Antibody variants against Peptidase M15A C-terminal domain-containing protein

Target sequence: MKGGVYRMLTKYFTIKELSHSDTAVARGIDNTPTGEVVHNLTELVENVLDPLREKYGKPIRVSSGYRSAVLNRSVNGATSSQHLLGQAADITVGSKEGNRRLFEIIRKELPFDQLIDEKDFSWVHVSFRTGKNRKQVLKL

Starting antibody Fv, numbered sequentially along each chain: VH: QVQLVQSGAEVKKPGSSVKVSCKASGYTFTSYGISWVRQAPGQGLEWIGGIIVLMSTINYNAKFQGRVTITVDKSTTTAYMELSSLRSEDTAVYFCARVTMDDHAEGMDVWGQGTTVTVSS VL: DIQMTQSPSSLSASVGDRVTITCKASQSVRKYLAWYQQKPGKAPKFLIYAAKYLQSGVPDRFSGSGSGTDFTLTISSLQPEDFATYFCQQKYSNPWTFGQGTKLEIK

This is the structural model for those sequences.
Amino acid sequence: MKGGVYRMLTKYFTIKELSHSDTAVARGIDNTPTGEVVHNLTELVENVLDPLREKYGKPIRVSSGYRSAVLNRSVNGATSSQHLLGQAADITVGSKEGNRRLFEIIRKELPFDQLIDEKDFSWVHVSFRTGKNRKQVLKL
Amino acid sequence: QVQLVQSGAEVKKPGSSVKVSCKASGYTFTSYGISWVRQAPGQGLEWIGGIIVLMSTINYNAKFQGRVTITVDKSTTTAYMELSSLRSEDTAVYFCARVTMDDHAEGMDVWGQGTTVTVSS
Amino acid sequence: DIQMTQSPSSLSASVGDRVTITCKASQSVRKYLAWYQQKPGKAPKFLIYAAKYLQSGVPDRFSGSGSGTDFTLTISSLQPEDFATYFCQQKYSNPWTFGQGTKLEIK
């Protein structure tokens, strides 16, 4: 609808990929996002994940994106997790060195609400929200 | 500016119900949760329950399960808490509070002014 | 339910004093511990999240520490505006429970 040539929409990441969970499949949990969640995931992909993939230049795995309330409880997620809103993704490239590079690209070059180094770059948690991003950087 | 404005004080008889409103403004309502907390005179704080607004996911303190109903109206950005079968020990100030949606830094960062509910026999 | 026990229940202190308030959980809440400040007739104010991080706008004389079951709030140099009741709260499991509070009074 809007000027379609100035920005790639969901070039590298899909809503299906961001809502897929091996745990949900194994346990028969419906993890289908609603329209509001789909909107939030689209914002996360457009503003963060697709640009990150472009800058990094190699595939990036989403280990966790949207989590329904049932799924979030089943993986012991935080009760107020941004994954519940479709605003967060846990990502990895399979190495600590590569994950550190993802972290630094996001920190220096991309918008985000939270950016978290998880367990000494074992994975990276990134979130984005419409309106006001905190630009909060944590090492956990 | 971010605000939560609650409905006015209520005087109720035992066995009746009360419904307190909490009007939110100045932020994206569906990006946060709402919790309800009460404080009896001279006493500490007690969590009643909360709701994740976007998903309408509700969690209650089991102590209140069966007597409390928490709802939201997204179109008016208003949260509600209804407590039934009131007793004298339900006399308290009832607060709503905005809950940050956060995996590690969750907290009740903005509070309503409180609604005094008096249950008298 | 996870019980949160604060010590002391009240204390008197002078401006400039270092004040320490403790909070003990009946079982591990890991780092999911918050601190709030409440003045009479007012709603609580959020001070500390994840046991040790200051909420935006909170003066750096406040600090938090601990994990698991034992937590501490410290005010390094007490100011007149710090006289209030302080509550810890665990957010590890339902129901979210508060400590009974610590009333900090001017001596």

All structures and binding outcomes here are computed predictions, not measurements.

1. What does heavy-chain T30I+Y32L do to the starting design, the first baseline? Result: Predicted binding is reduced, and the baseline stays. Leucine cannot make the hydrogen bond from heavy-chain Tyr32 to target Arg129, and heavy-chain Ile30 loses threonine's faint contact with target Glu36 and Leu85. Between the edits, heavy-chain Ser31 loses its bond to target Gln87. Either edit could be responsible.

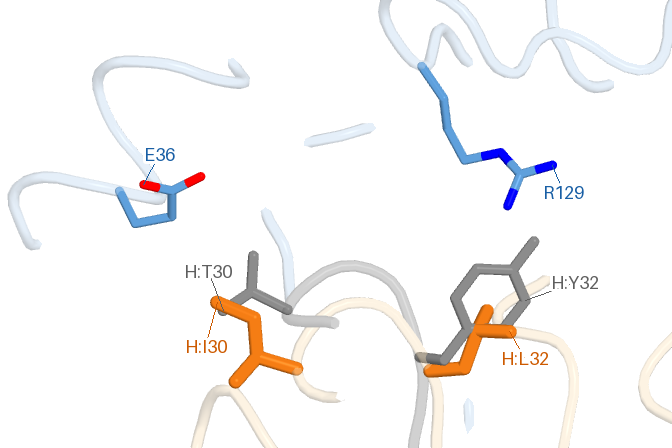
Heavy-chain T30I+Y32L, with old side chains in gray, new ones in orange, and target Glu36 and Arg129 in blue. Only one of the repeated predictions is pictured each time, with dashes for its possible hydrogen bonds; the text follows the consensus of the predictions, so the two can differ.

2. How does heavy-chain Y32H+E106S fare? Result: Predicted binding is essentially unchanged, and neither edit is kept. Heavy-chain Ser106 retains glutamate's hydrogen bond to target Ser80, but not its packing there or its bond to target Thr79. Heavy-chain His32 loses the bond to target Arg129, suggesting that this bond is dispensable.

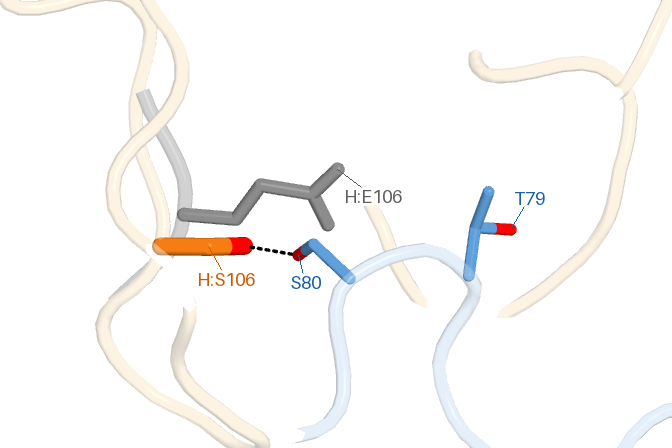
Heavy-chain E106S beside target Thr79 and Ser80.

3. What follows from heavy-chain T30S+D103L? Result: There is a large predicted loss, so the baseline holds. Heavy-chain Asp103 had hydrogen-bonded to target Ser81 and the Gln82 backbone and packed against target His125, while heavy-chain Thr30 only grazed the surface. The candidate cannot be placed reliably, but losing the polar aspartate seems the likelier cause.

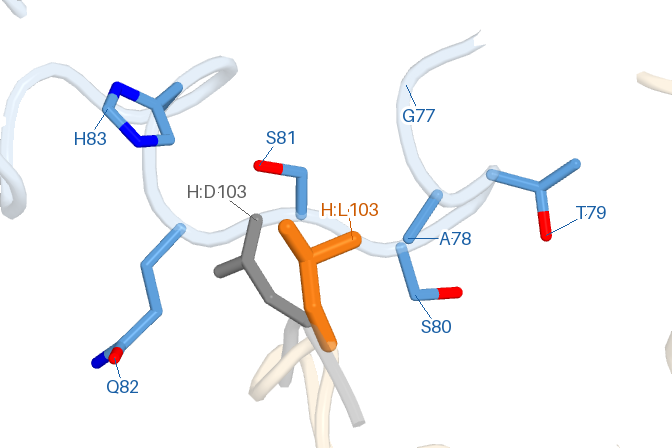
Heavy-chain D103L laid onto the baseline's pose, with target residues Gly77 through His83.

4. What happens with heavy-chain D102H+D103Y? Result: The candidate ranks far worse and is dropped. In the baseline, heavy-chain Asp102 forms a salt bridge with target Arg134 and a hydrogen bond with target Gln114. Replacing both aspartates with rings may crowd this part of CDR-H3, though the modelled arrangement is too uncertain to show new contacts.

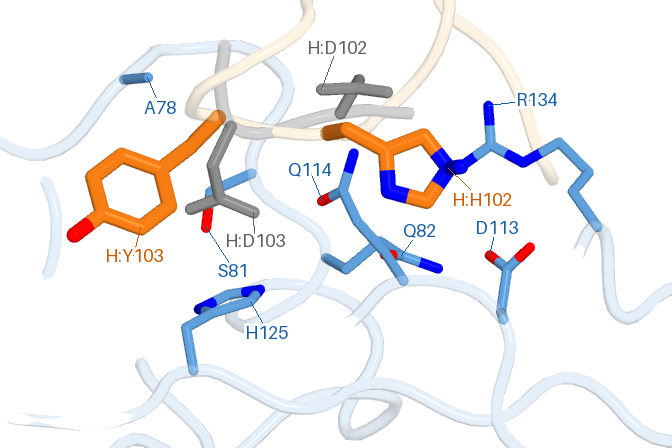
Heavy-chain D102H+D103Y among target Ser81, Gln82, Gln114, His125 and Arg134.

5. How does heavy-chain M55I+D102G compare? Result: Predicted binding is greatly improved, and this becomes the baseline. Heavy-chain Ile55 packs against target Leu84 and Leu85, a nonpolar patch that methionine only skirted. Heavy-chain Gly102 gives up aspartate's side-chain bonds but keeps the backbone pairing with target Ser80. Its neighbours Met101 and Asp103 gain backbone hydrogen bonds to target Arg134 and Gln114, respectively. Glycine may let the loop settle closer, although the edits' contributions cannot be separated.

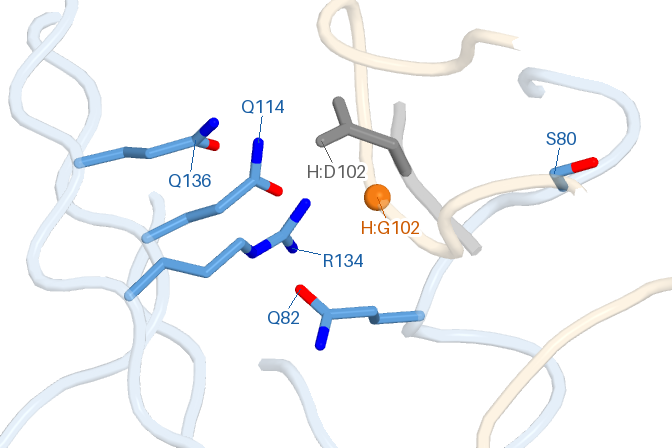
Heavy-chain D102G with target Ser80, Gln82, Gln114, Arg134 and Gln136.

6. What is the effect of heavy-chain N59L + light-chain Y49H? Result: The modelled interaction gets much weaker, and both edits are discarded. Heavy-chain Leu59 loses asparagine's packing against target Thr79, while light-chain His49 brushes target Gln136 and Leu138, as tyrosine did. Packing also loosens at target Leu85 and Ser80, but these modest changes do not fully explain the loss.

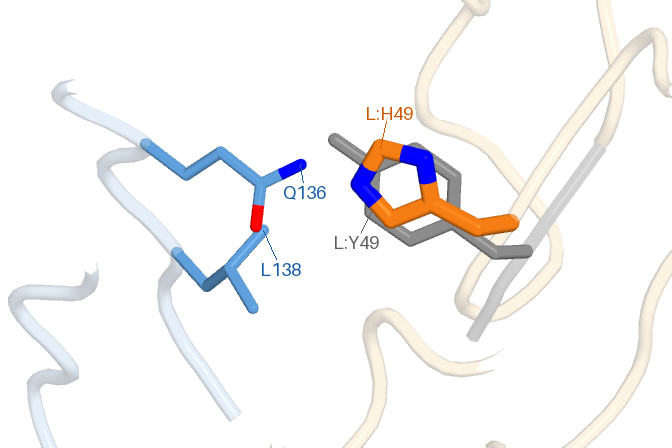
Light-chain Y49H near target Gln136 and Leu138.

7. Where does heavy-chain I52L+G102H rank? Result: It ranks far worse than the baseline, which stays. Heavy-chain Ile52 had only marginal contacts, whereas Gly102 paired with the target Ser80 backbone. No dependable pose emerges, as with the earlier heavy-chain His102 candidate, suggesting too little room for a ring.

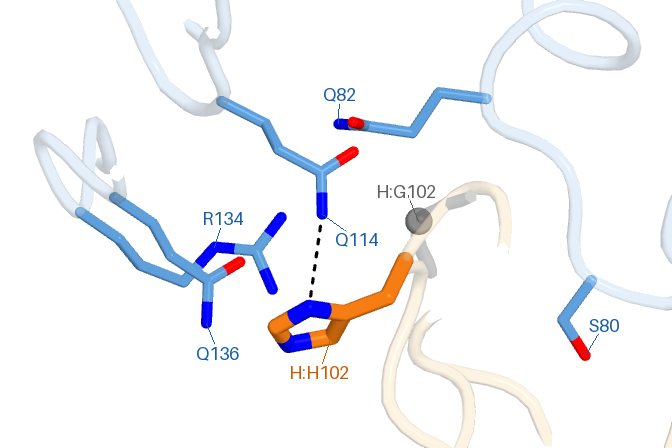
Heavy-chain G102H with target Ser80, Gln82, Gln114, Arg134 and Gln136.

8. What does light-chain K31R+K52P change? Result: Predicted binding stays about level, and the baseline remains. Light-chain Arg31 preserves lysine's packing against target Leu140 and adds a hydrogen bond to the target Lys139 backbone, without evident benefit. Light-chain position 52 makes no lasting contact with either side chain.

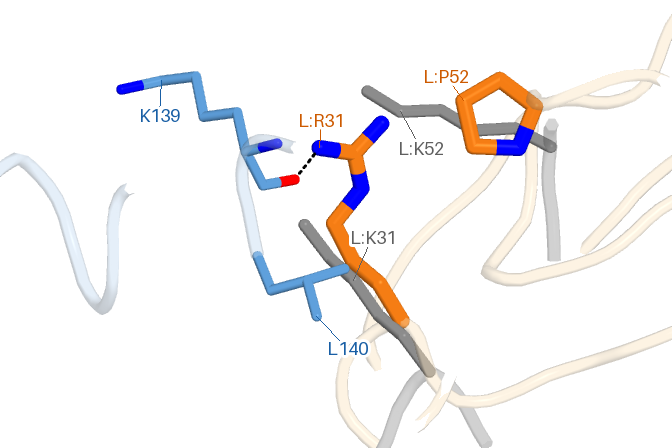
Light-chain K31R+K52P with target Lys139 and Leu140.

9. How does heavy-chain Y32D + light-chain Y92D perform? Result: The candidate ranks about the same and is not adopted. Heavy-chain Asp32 turns a faint contact with target Arg129 into a salt bridge. Light-chain Asp92 loses tyrosine's slight touch on target Asn76, whose backbone now bonds to light-chain Arg30. The cost of stripping water from charged groups may offset the new bonds.

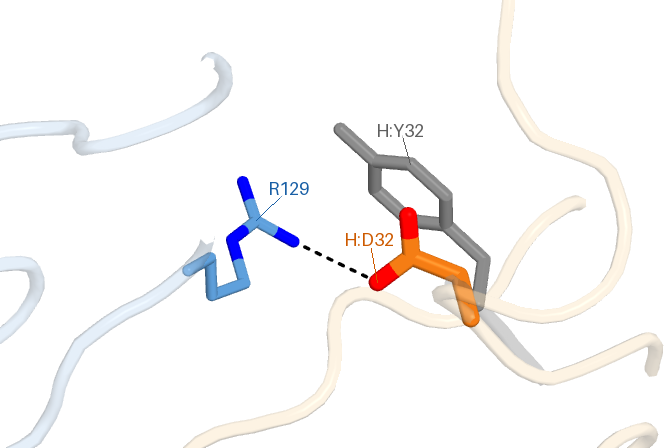
Heavy-chain Y32D beside target Arg129.

10. What comes of heavy-chain M101E+G102D? Result: Predicted binding is sharply reduced, so neither edit carries forward. Heavy-chain Asp102 regains its salt bridge with target Arg134. Heavy-chain Glu101 still lies against target Ser80 and Leu85 but lacks methionine's backbone bond to that arginine. A charge beside leucine, renewed bulk in the loop, or both may outweigh the salt bridge.

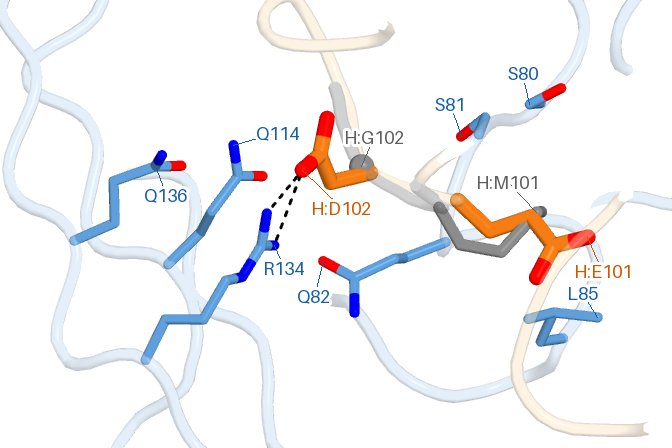
Heavy-chain M101E+G102D among target Ser80, Gln82, Leu85, Gln114 and Arg134.

11. How does heavy-chain S56D+T57L turn out? Result: There is no clear predicted gain or loss, and the baseline stands. Heavy-chain Leu57 packs against target Ala69 and Leu84, where threonine only grazed the alanine. Heavy-chain Asp56, like serine, finds no steady partner. The contacts do not explain why the extra packing brings no benefit.

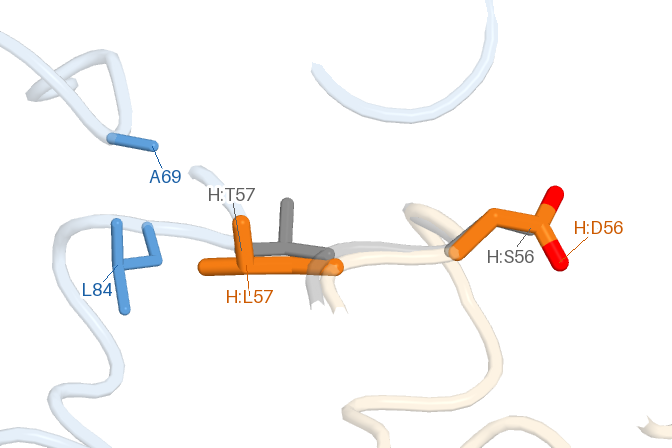
Heavy-chain S56D+T57L with target Ala69 and Leu84.

12. What does light-chain K91L+N94Y do? Result: The modelled interaction gets stronger, making this the new baseline. Neither original residue held a stable contact. Now light-chain Leu91 bonds through its backbone to target Thr79, while light-chain Tyr94 packs against that threonine and hydrogen-bonds to its backbone. Enclosing this target loop residue plausibly outweighs the contacts lost by heavy-chain Ile55 and Asp103.

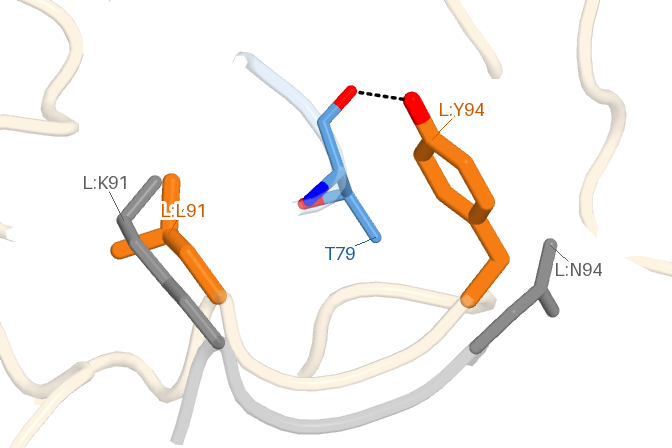
Light-chain K91L+N94Y around target Thr79.

13. What happens with heavy-chain M101T + light-chain W96Q? Result: A large predicted loss leaves the baseline in place. Heavy-chain Thr101 still meets target Leu85 but loses methionine's packing against target Ser80. Light-chain Gln96 keeps a hydrogen bond to target Thr79 without tryptophan's packing. Since the hydrogen bonds survive, lost nonpolar bulk at one or both positions is the likely cause.

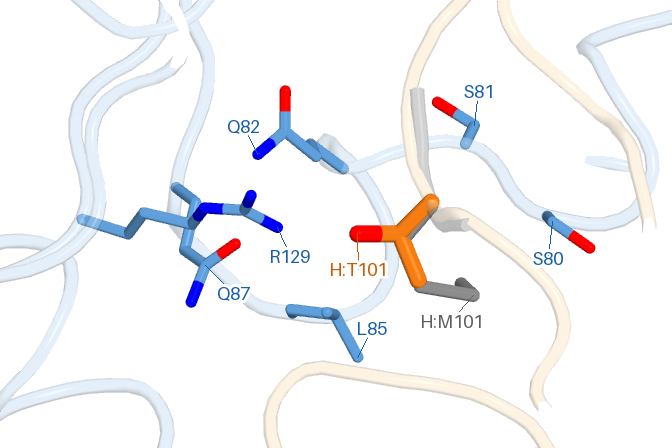
Heavy-chain M101T among target Ser80, Ser81, Gln82, Leu85, Gln87 and Arg129.

14. How does heavy-chain S31G + light-chain Y92D fare? Result: Predicted binding is improved, and both edits enter the baseline. Heavy-chain Gly31 gives up serine's bond to target Gln87 and only brushes target Leu85. Light-chain Asp92, like tyrosine, hardly meets target Thr79, but light-chain Arg30 gains a bond to the target Asn76 backbone. That bond also accompanied Y92D in candidate 9 without a gain, so the glycine or the altered surroundings may matter.

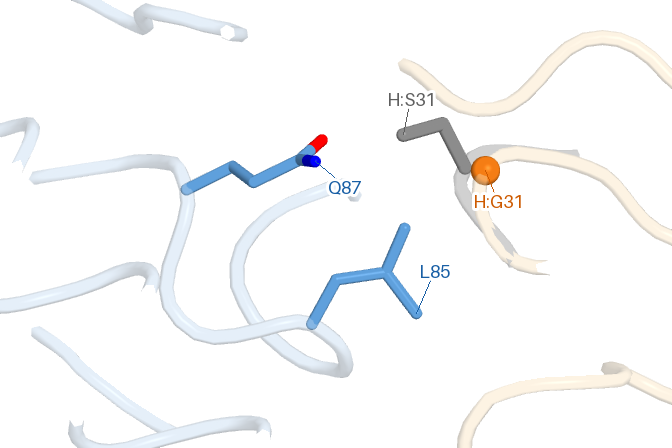
Heavy-chain S31G near target Leu85 and Gln87.

15. Where does heavy-chain I55V+V99L rank? Result: It ranks about level with the baseline, which is retained. The shorter heavy-chain Val55 loses most of isoleucine's contact with target Leu84, while the longer heavy-chain Leu99 packs against target Ser80, which valine scarcely reached. These changes may cancel.

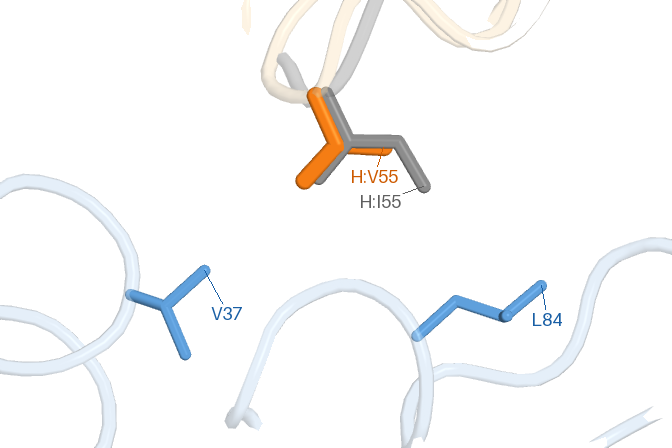
Heavy-chain I55V near target Val37 and Leu84.

Candidate 14 is the best overall, with predicted binding far better than the start. It carries heavy-chain S31G+M55I+D102G and light-chain K91L+Y92D+N94Y.

Final sequence: VH: QVQLVQSGAEVKKPGSSVKVSCKASGYTFTGYGISWVRQAPGQGLEWIGGIIVLISTINYNAKFQGRVTITVDKSTTTAYMELSSLRSEDTAVYFCARVTMGDHAEGMDVWGQGTTVTVSS VL: DIQMTQSPSSLSASVGDRVTITCKASQSVRKYLAWYQQKPGKAPKFLIYAAKYLQSGVPDRFSGSGSGTDFTLTISSLQPEDFATYFCQQLDSYPWTFGQGTKLEIK

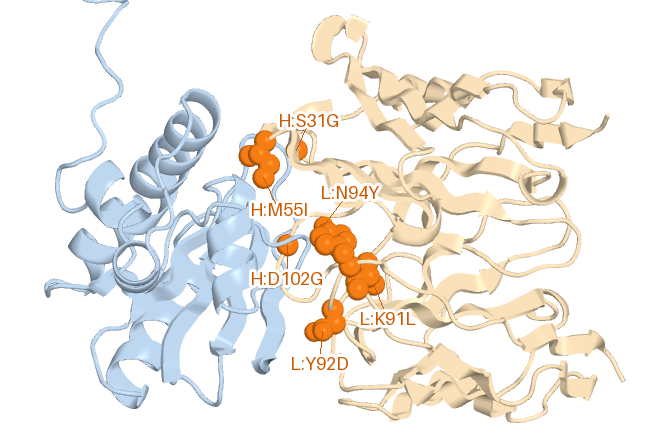
The whole final complex, with the target pale blue, the binder pale orange and side chains that differ from the start as orange spheres.

The predictions favor a CDR-H3 whose backbone bonds to target Ser80, Gln114 and Arg134. On the heavy chain, that means a long nonpolar Met101, a tiny Gly102 and a polar Asp103 facing target Ser81, with hydrophobic Leu54 and Ile55 in CDR-H2 covering target Leu85 and Leu84. On the light chain, they favor aromatic Tyr94 and Trp96 with the Leu91 backbone around target Thr79, and Arg30 reaching target Asn76.

Because edits came in pairs, these individual preferences are inferences. The predictions argue against rings or aspartate at heavy-chain 102, bulky replacements at 103, and a charged or shorter residue at 101. They also suggest caution in replacing heavy-chain Asn59 or light-chain Tyr49 and Trp96. Extra contacts at the rim, even a salt bridge to target Arg129, need not improve predicted binding.